The target is the acyl carrier protein of Campylobacterales.

Target sequence: MTREELIEQIEDILMIDIGTLDLDKPLSEYEDWDSMAHLSVFSLFDSSLQIKITTKSIREFKTARDILAKANL

Starting nanobody, numbered sequentially along the chain: EVQLVESGGRLVRTGGSLRLSCAASGYTSNPETMGWFRQAPGKEREVVAAIRYDSGETWYADSVKGRFTISRDNAKNTVYLQMNSLKPEDTAVYYCARLQPPPDSDDEDDYELYWGQGTQVTVSS

Predicted complex (target, then binder):
Amino acid sequence: MTREELIEQIEDILMIDIGTLDLDKPLSEYEDWDSMAHLSVFSLFDSSLQIKITTKSIREFKTARDILAKANL
Amino acid sequence: EVQLVESGGRLVRTGGSLRLSCAASGYTSNPETMGWFRQAPGKEREVVAAIRYDSGETWYADSVKGRFTISRDNAKNTVYLQMNSLKPEDTAVYYCARLQPPPDSDDEDDYELYWGQGTQVTVSS
């Protein structure tokens, strides 16, 4: 998975338009950063990236840039 | 070791109904959340529905709201997905998932996601 593909997946998870993700905006400021979004991120890391994460990882994500960093992208 | 076993997937016609079951075993603690995911050919695995173990609060993907119902029976360690008004677009492998503590965690809210092996649902036109 490329960096650009991951960004598009995050935009889909947050239910925002393609190309509108602000990598430095706090995730808590997105309306749709909720329990379903958290589960979607778990699934994305496990099935697409093959990286095991936990709820501690989810809590440590403050911005989308943090998600990209955990994915090594 | 946590084991999740899905059952109930089969071929059904458009407009049909199907009930999936997921039995959990080999765990030592209660989960925070249980759920159903699906993966259609050529697509990423997506969350379909989730239910909170203690409260029974539910969440649904927009694509299935009003058609699918998640439920659980905590005494049987089983989660269910009732699927009604099935469409060809619902064709996928359906995975049960369980968010629960790993055995070696010392963080009270440090949960991992565990998966079953999946059950195939095919909806014909």

Every structure and effect described here is a computational prediction that no experiment has confirmed.

## Step 1: D109->E

Swapping in D109->E is predicted to leave the nanobody an equally good binder. This CDR3 residue hydrogen-bonds to target T55 and R59 through backbone atoms. Glutamate keeps those bonds and the negative charge, and its longer side chain also rests against target R59, with no evident benefit. The starting design remains the parent sequence, on which the next edit is made.

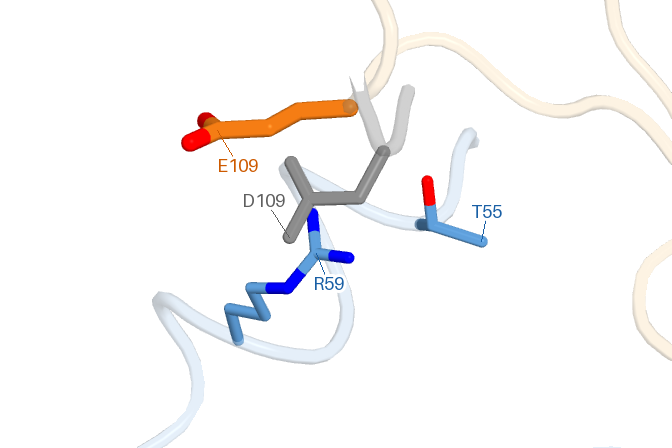
D109->E beside target T55 and R59, with the old side chain in gray, the new one in orange and target residues in blue. The close-ups each come from a single predicted structure, whose polar contacts are dashed; some don't hold up in repeat predictions, and the text doesn't count them.

## Step 2: Y111->V

Predicted affinity with Y111->V is compromised. In CDR3, Y111 lies against target T55 and hydrogen-bonds to it, including backbone to backbone. Valine still touches T55 but loses the bonds, and binder L99, D109 and D110 also give up contacts with target T54 or T55. A side chain that branches so close to the backbone may distort the loop. Y111 stays.

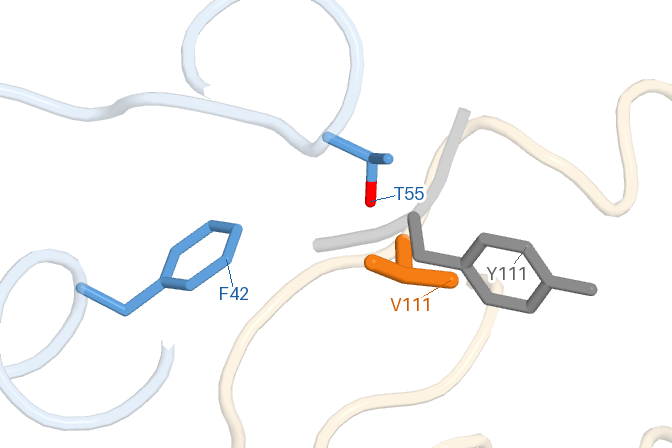
Y111->V with target F42 and T55.

## Step 3: Y111->L

As for Y111->L, the nanobody is expected to bind about as well as before. Leucine retains both the packing and the backbone hydrogen bonds with target T55, which suggests that backbone placement matters more here than an aromatic ring. The edit is not carried forward.

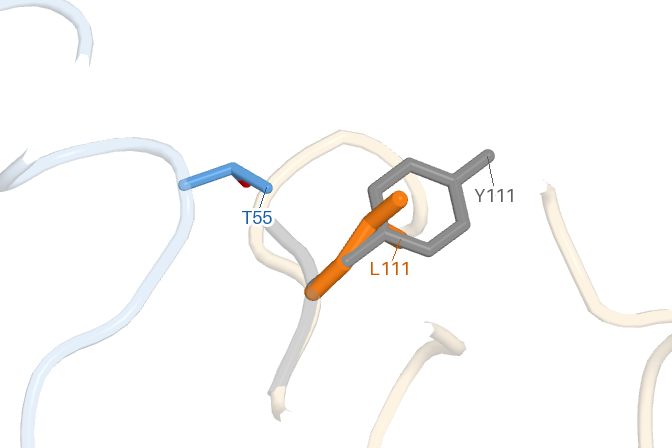
Y111->L with target T55.

## Step 4: D107->E

The computed outcome of D107->E is no real change in binding. Neither acid makes lasting contact with the target from this CDR3 position. Nearby, binder D109 loses its hydrogen bond to target R59, and binder D110 and E112 lose contacts with target T54, apparently at little cost. The parent sequence is unchanged.

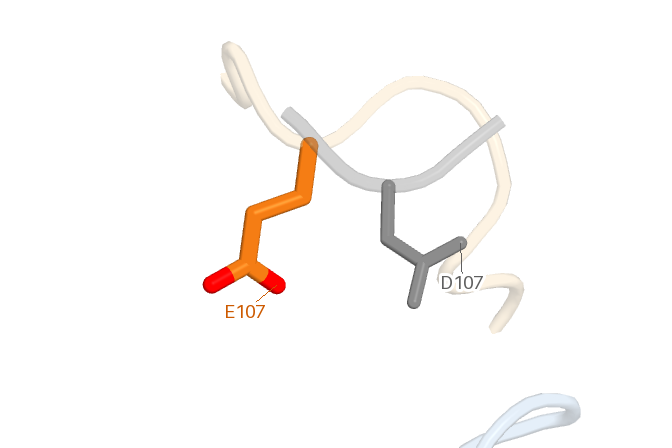
D107->E, with the old binder overlaid on the new pose and no target residue close enough to draw.

## Step 5: E112->R

Modelled binding under E112->R is preserved. E112, in CDR3, rests against target K52 and T54, while arginine keeps only T54. Binder D109 also trades its hydrogen bond to target R59 for packing. Since reversing the charge changes so little, the acid at 112 seems dispensable. Arginine is not adopted.

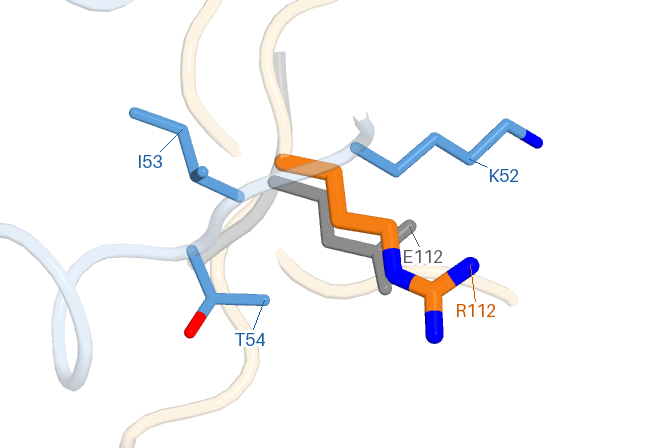
E112->R near target K52, I53 and T54.

## Step 6: E112->Q

Under E112->Q, predicted binding is better. Glutamine, a neutral counterpart of glutamate, stays against target K52 and leaves T54. The neighbouring loop gains backbone hydrogen bonds, from binder E108 to target T55 and from binder D109 to target T54 and K56. In exchange, D109 drops its backbone bond to target R59, and binder D110 its bond to T54. The benefit probably comes from this reseating of CDR3. Q112 enters the parent sequence.

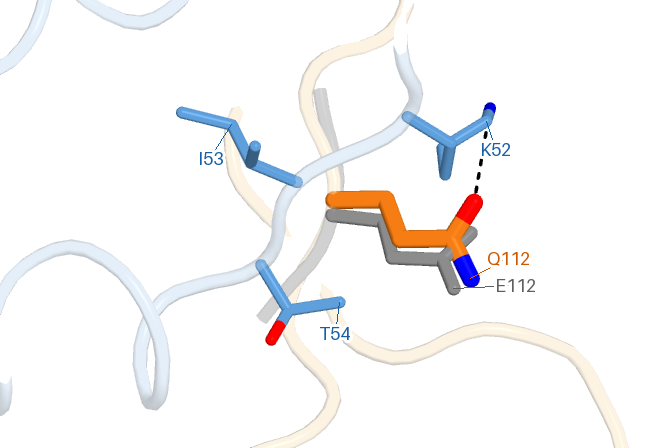
E112->Q near target K52, I53 and T54.

## Step 7: L113->T

Swapping in L113->T is predicted to make a far weaker binder. L113, in CDR3, sits against the ring of F42 on a target helix. With threonine, the complex cannot be placed reliably, so the new contacts are unknown. A shorter, more polar side chain plausibly covers that hydrophobic ring poorly. L113 stays.

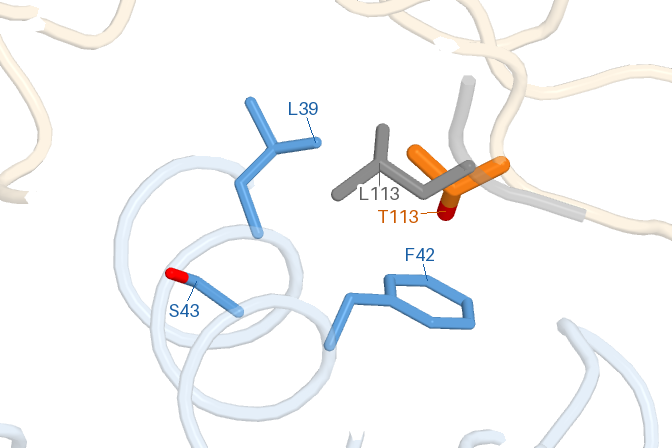
L113->T with target L39, F42 and S43.

## Step 8: W59->H

Predicted affinity with W59->H is improved. The CDR2 tryptophan touches target S35 and M36, whereas histidine touches only M36. A smaller, more polar ring may sit more comfortably there, though the contacts alone do not explain the gain. H59 joins Q112 in the parent sequence.

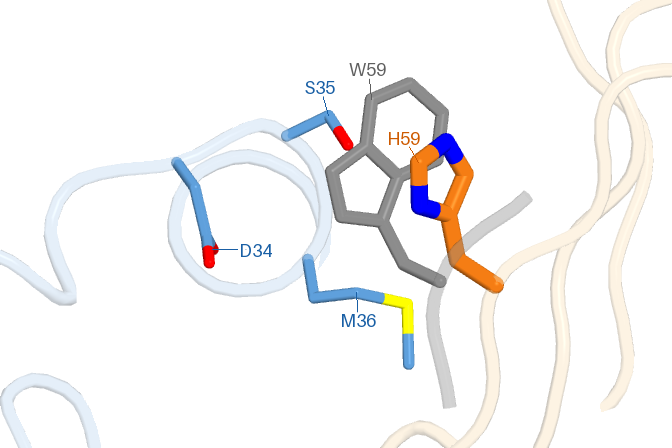
W59->H with target D34, S35 and M36.

## Step 9: R52->L

As for R52->L, the nanobody ends up binding worse in the prediction. Binder R52, in CDR2, has no persistent target contact. Leucine grazes target S35, and binder T33 comes to rest on target L39, so the contacts do not account for the loss. Arginine's positive charge might help at a distance against this acidic target. R52 is retained.

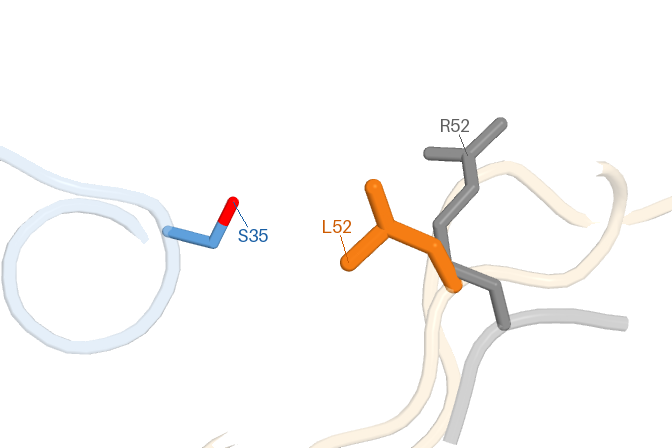
R52->L beside target S35.

## Step 10: L113->Y

The outcome of L113->Y is a large loss of predicted binding. Tyrosine keeps leucine's contact with target F42 and also reaches target L39, while framework R45 gains a salt bridge to target D46. However, binder L99 no longer packs against F42, nor binder Y111 against target T55. The larger ring seems to make its contacts at its neighbours' expense. The edit is discarded.

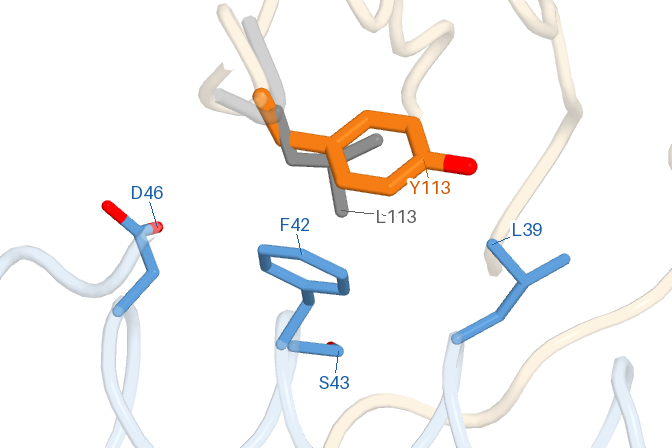
L113->Y among target L39, F42, S43 and D46.

## Step 11: D109->Q

Computed binding under D109->Q is impaired. In the current parent sequence, D109 makes backbone hydrogen bonds with target T54, T55 and K56, leans on K56 and forms a salt bridge with target R59. Glutamine keeps only the bond to T55. Binder E108 and Q112 lose contacts too, although D110 regains its hold on target T54. Since glutamate is tolerated in the starting design, negative charge probably helps seat this loop. D109 stays.

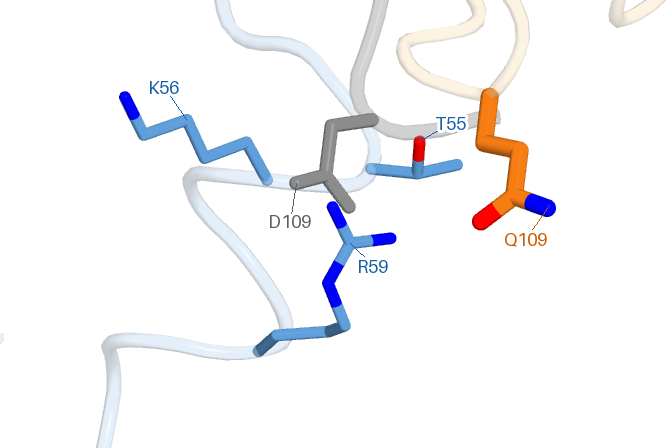
D109->Q with target T55, K56 and R59.

## Step 12: A50->W

Under A50->W, modelled binding is far worse. The small CDR2 alanine only brushes target M36 and L39, while tryptophan presses against both and against target S35. Over in CDR3, E108 and D109 lose the backbone bonds gained in step 6, and D110 returns to target T54. Bulk at position 50 may pry the loop out of its favored arrangement. A50 is retained.

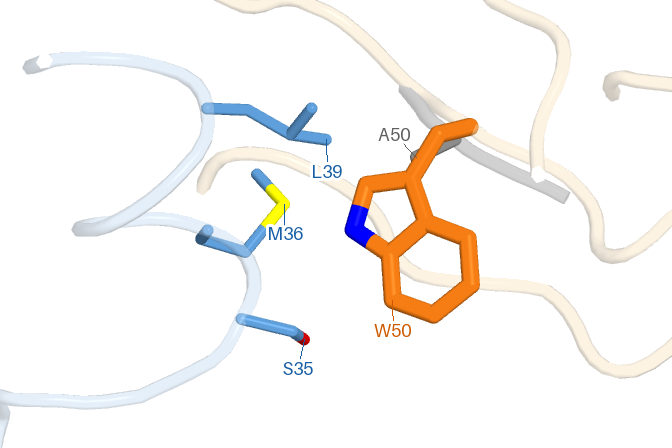
A50->W against target S35, M36 and L39.

## Step 13: Y111->K

Swapping in Y111->K is expected to give a stronger binder. Lysine keeps tyrosine's packing and backbone-to-backbone bond with target T55 but loses the other hydrogen bond to it. No new contact explains the gain. Like tyrosine and leucine, and unlike valine, lysine is unbranched next to the backbone, which may preserve the loop's shape. K111 joins H59 and Q112 in the parent sequence.

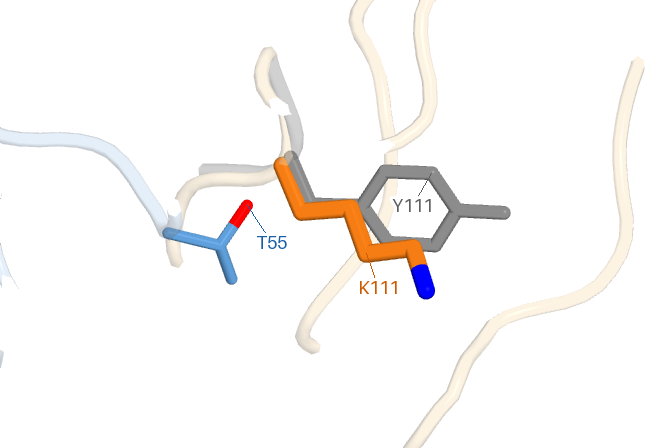
Y111->K with target T55.

## Step 14: L113->R

Predicted affinity with L113->R is severely compromised. L113 now both covers target F42 and makes a backbone hydrogen bond to target K52. Arginine finds no stable partner, and the nanobody shifts on the target. Binder T33 picks up target S35 and L39, and binder R45 trades target S47 for a salt bridge to D46, but binder L99 and E108 let go of target T55. A charged group is probably a poor match for the hydrophobic surface around F42. L113 stays.

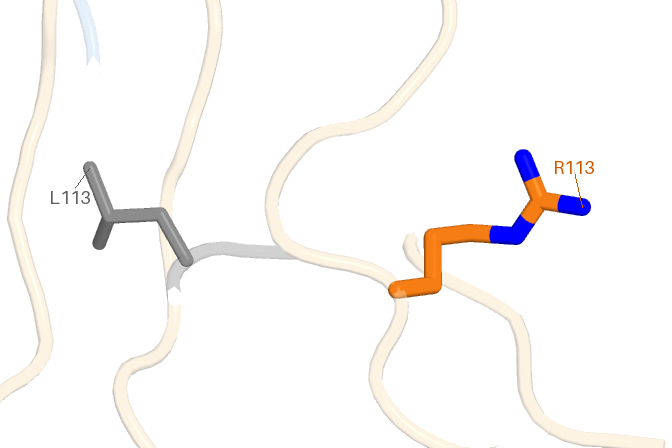
L113->R, with the old binder overlaid on the new pose and no target residue close enough to draw.

## Step 15: L99->Y

As for L99->Y, the nanobody is predicted to bind far worse. L99, in CDR3, nestles against target F42 and T55. Tyrosine keeps the F42 contact and replaces the T55 packing with a hydrogen bond, while binder D109 loses its own backbone bond to T55. The added bulk and hydroxyl may disturb a snug fit by more than a new bond can repay. The edit is dropped.

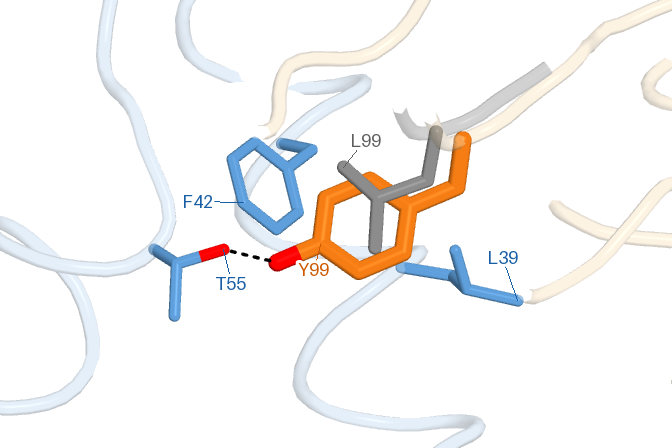
L99->Y with target L39, F42 and T55.

## Step 16: D110->S

The outcome of D110->S is no real change in predicted binding. Aspartate and serine both merely skim target T54 and T55, so this CDR3 side chain seems to contribute little in the present loop arrangement. The parent sequence keeps D110.

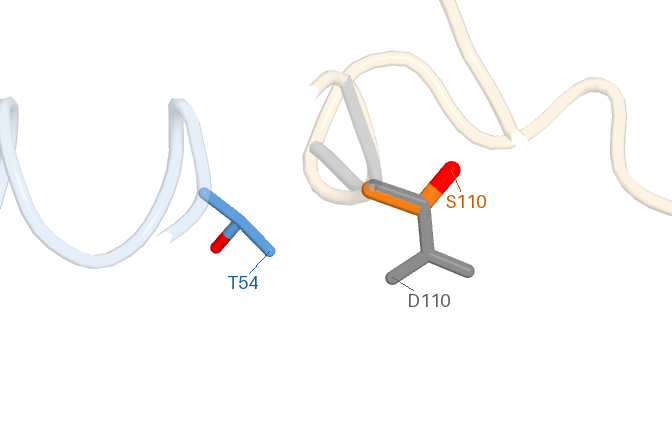
D110->S beside target T54.

## What the predictions favor

The best design carries W59->H/Y111->K/E112->Q. It is predicted to bind far better than the starting nanobody, and its interface is modelled with confidence.

Final sequence: EVQLVESGGRLVRTGGSLRLSCAASGYTSNPETMGWFRQAPGKEREVVAAIRYDSGETHYADSVKGRFTISRDNAKNTVYLQMNSLKPEDTAVYYCARLQPPPDSDDEDDKQLYWGQGTQVTVSS

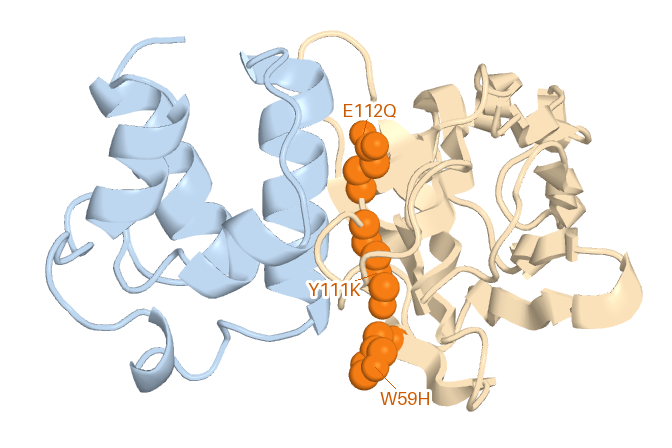
The final complex, with the target in pale blue, the binder in pale orange and the side chains of W59->H/Y111->K/E112->Q as orange spheres.

On the target's helical face, the predictions favor medium-sized aliphatic side chains against F42, supplied by binder L99 and L113. Framework residues, untested here, surround them: binder F37 meets target L39 and S43, binder V47 meets target M36, binder W115 meets target S43 and D46, and binder E44 and R45 reach target S48 and S47. In CDR2, histidine is preferred to tryptophan at 59, alanine to tryptophan at 50, and arginine to leucine at 52.

Along target K52 to K56, the predictions favor a CDR3 held by backbone hydrogen bonds. That goes with an acid at binder 109 facing target R59, a neutral glutamine at 112, and a side chain at 111 that does not branch beside the backbone, with lysine the best of those tried. Binder positions 107 and 110 tolerate the edits tested.

The costliest predicted choices are threonine, tyrosine or arginine at 113 and large aromatics at 50 or 99. Valine at 111 and glutamine at 109 are also best avoided. An added contact is no guarantee of better predicted binding, especially when CDR3 loses part of its hold in exchange.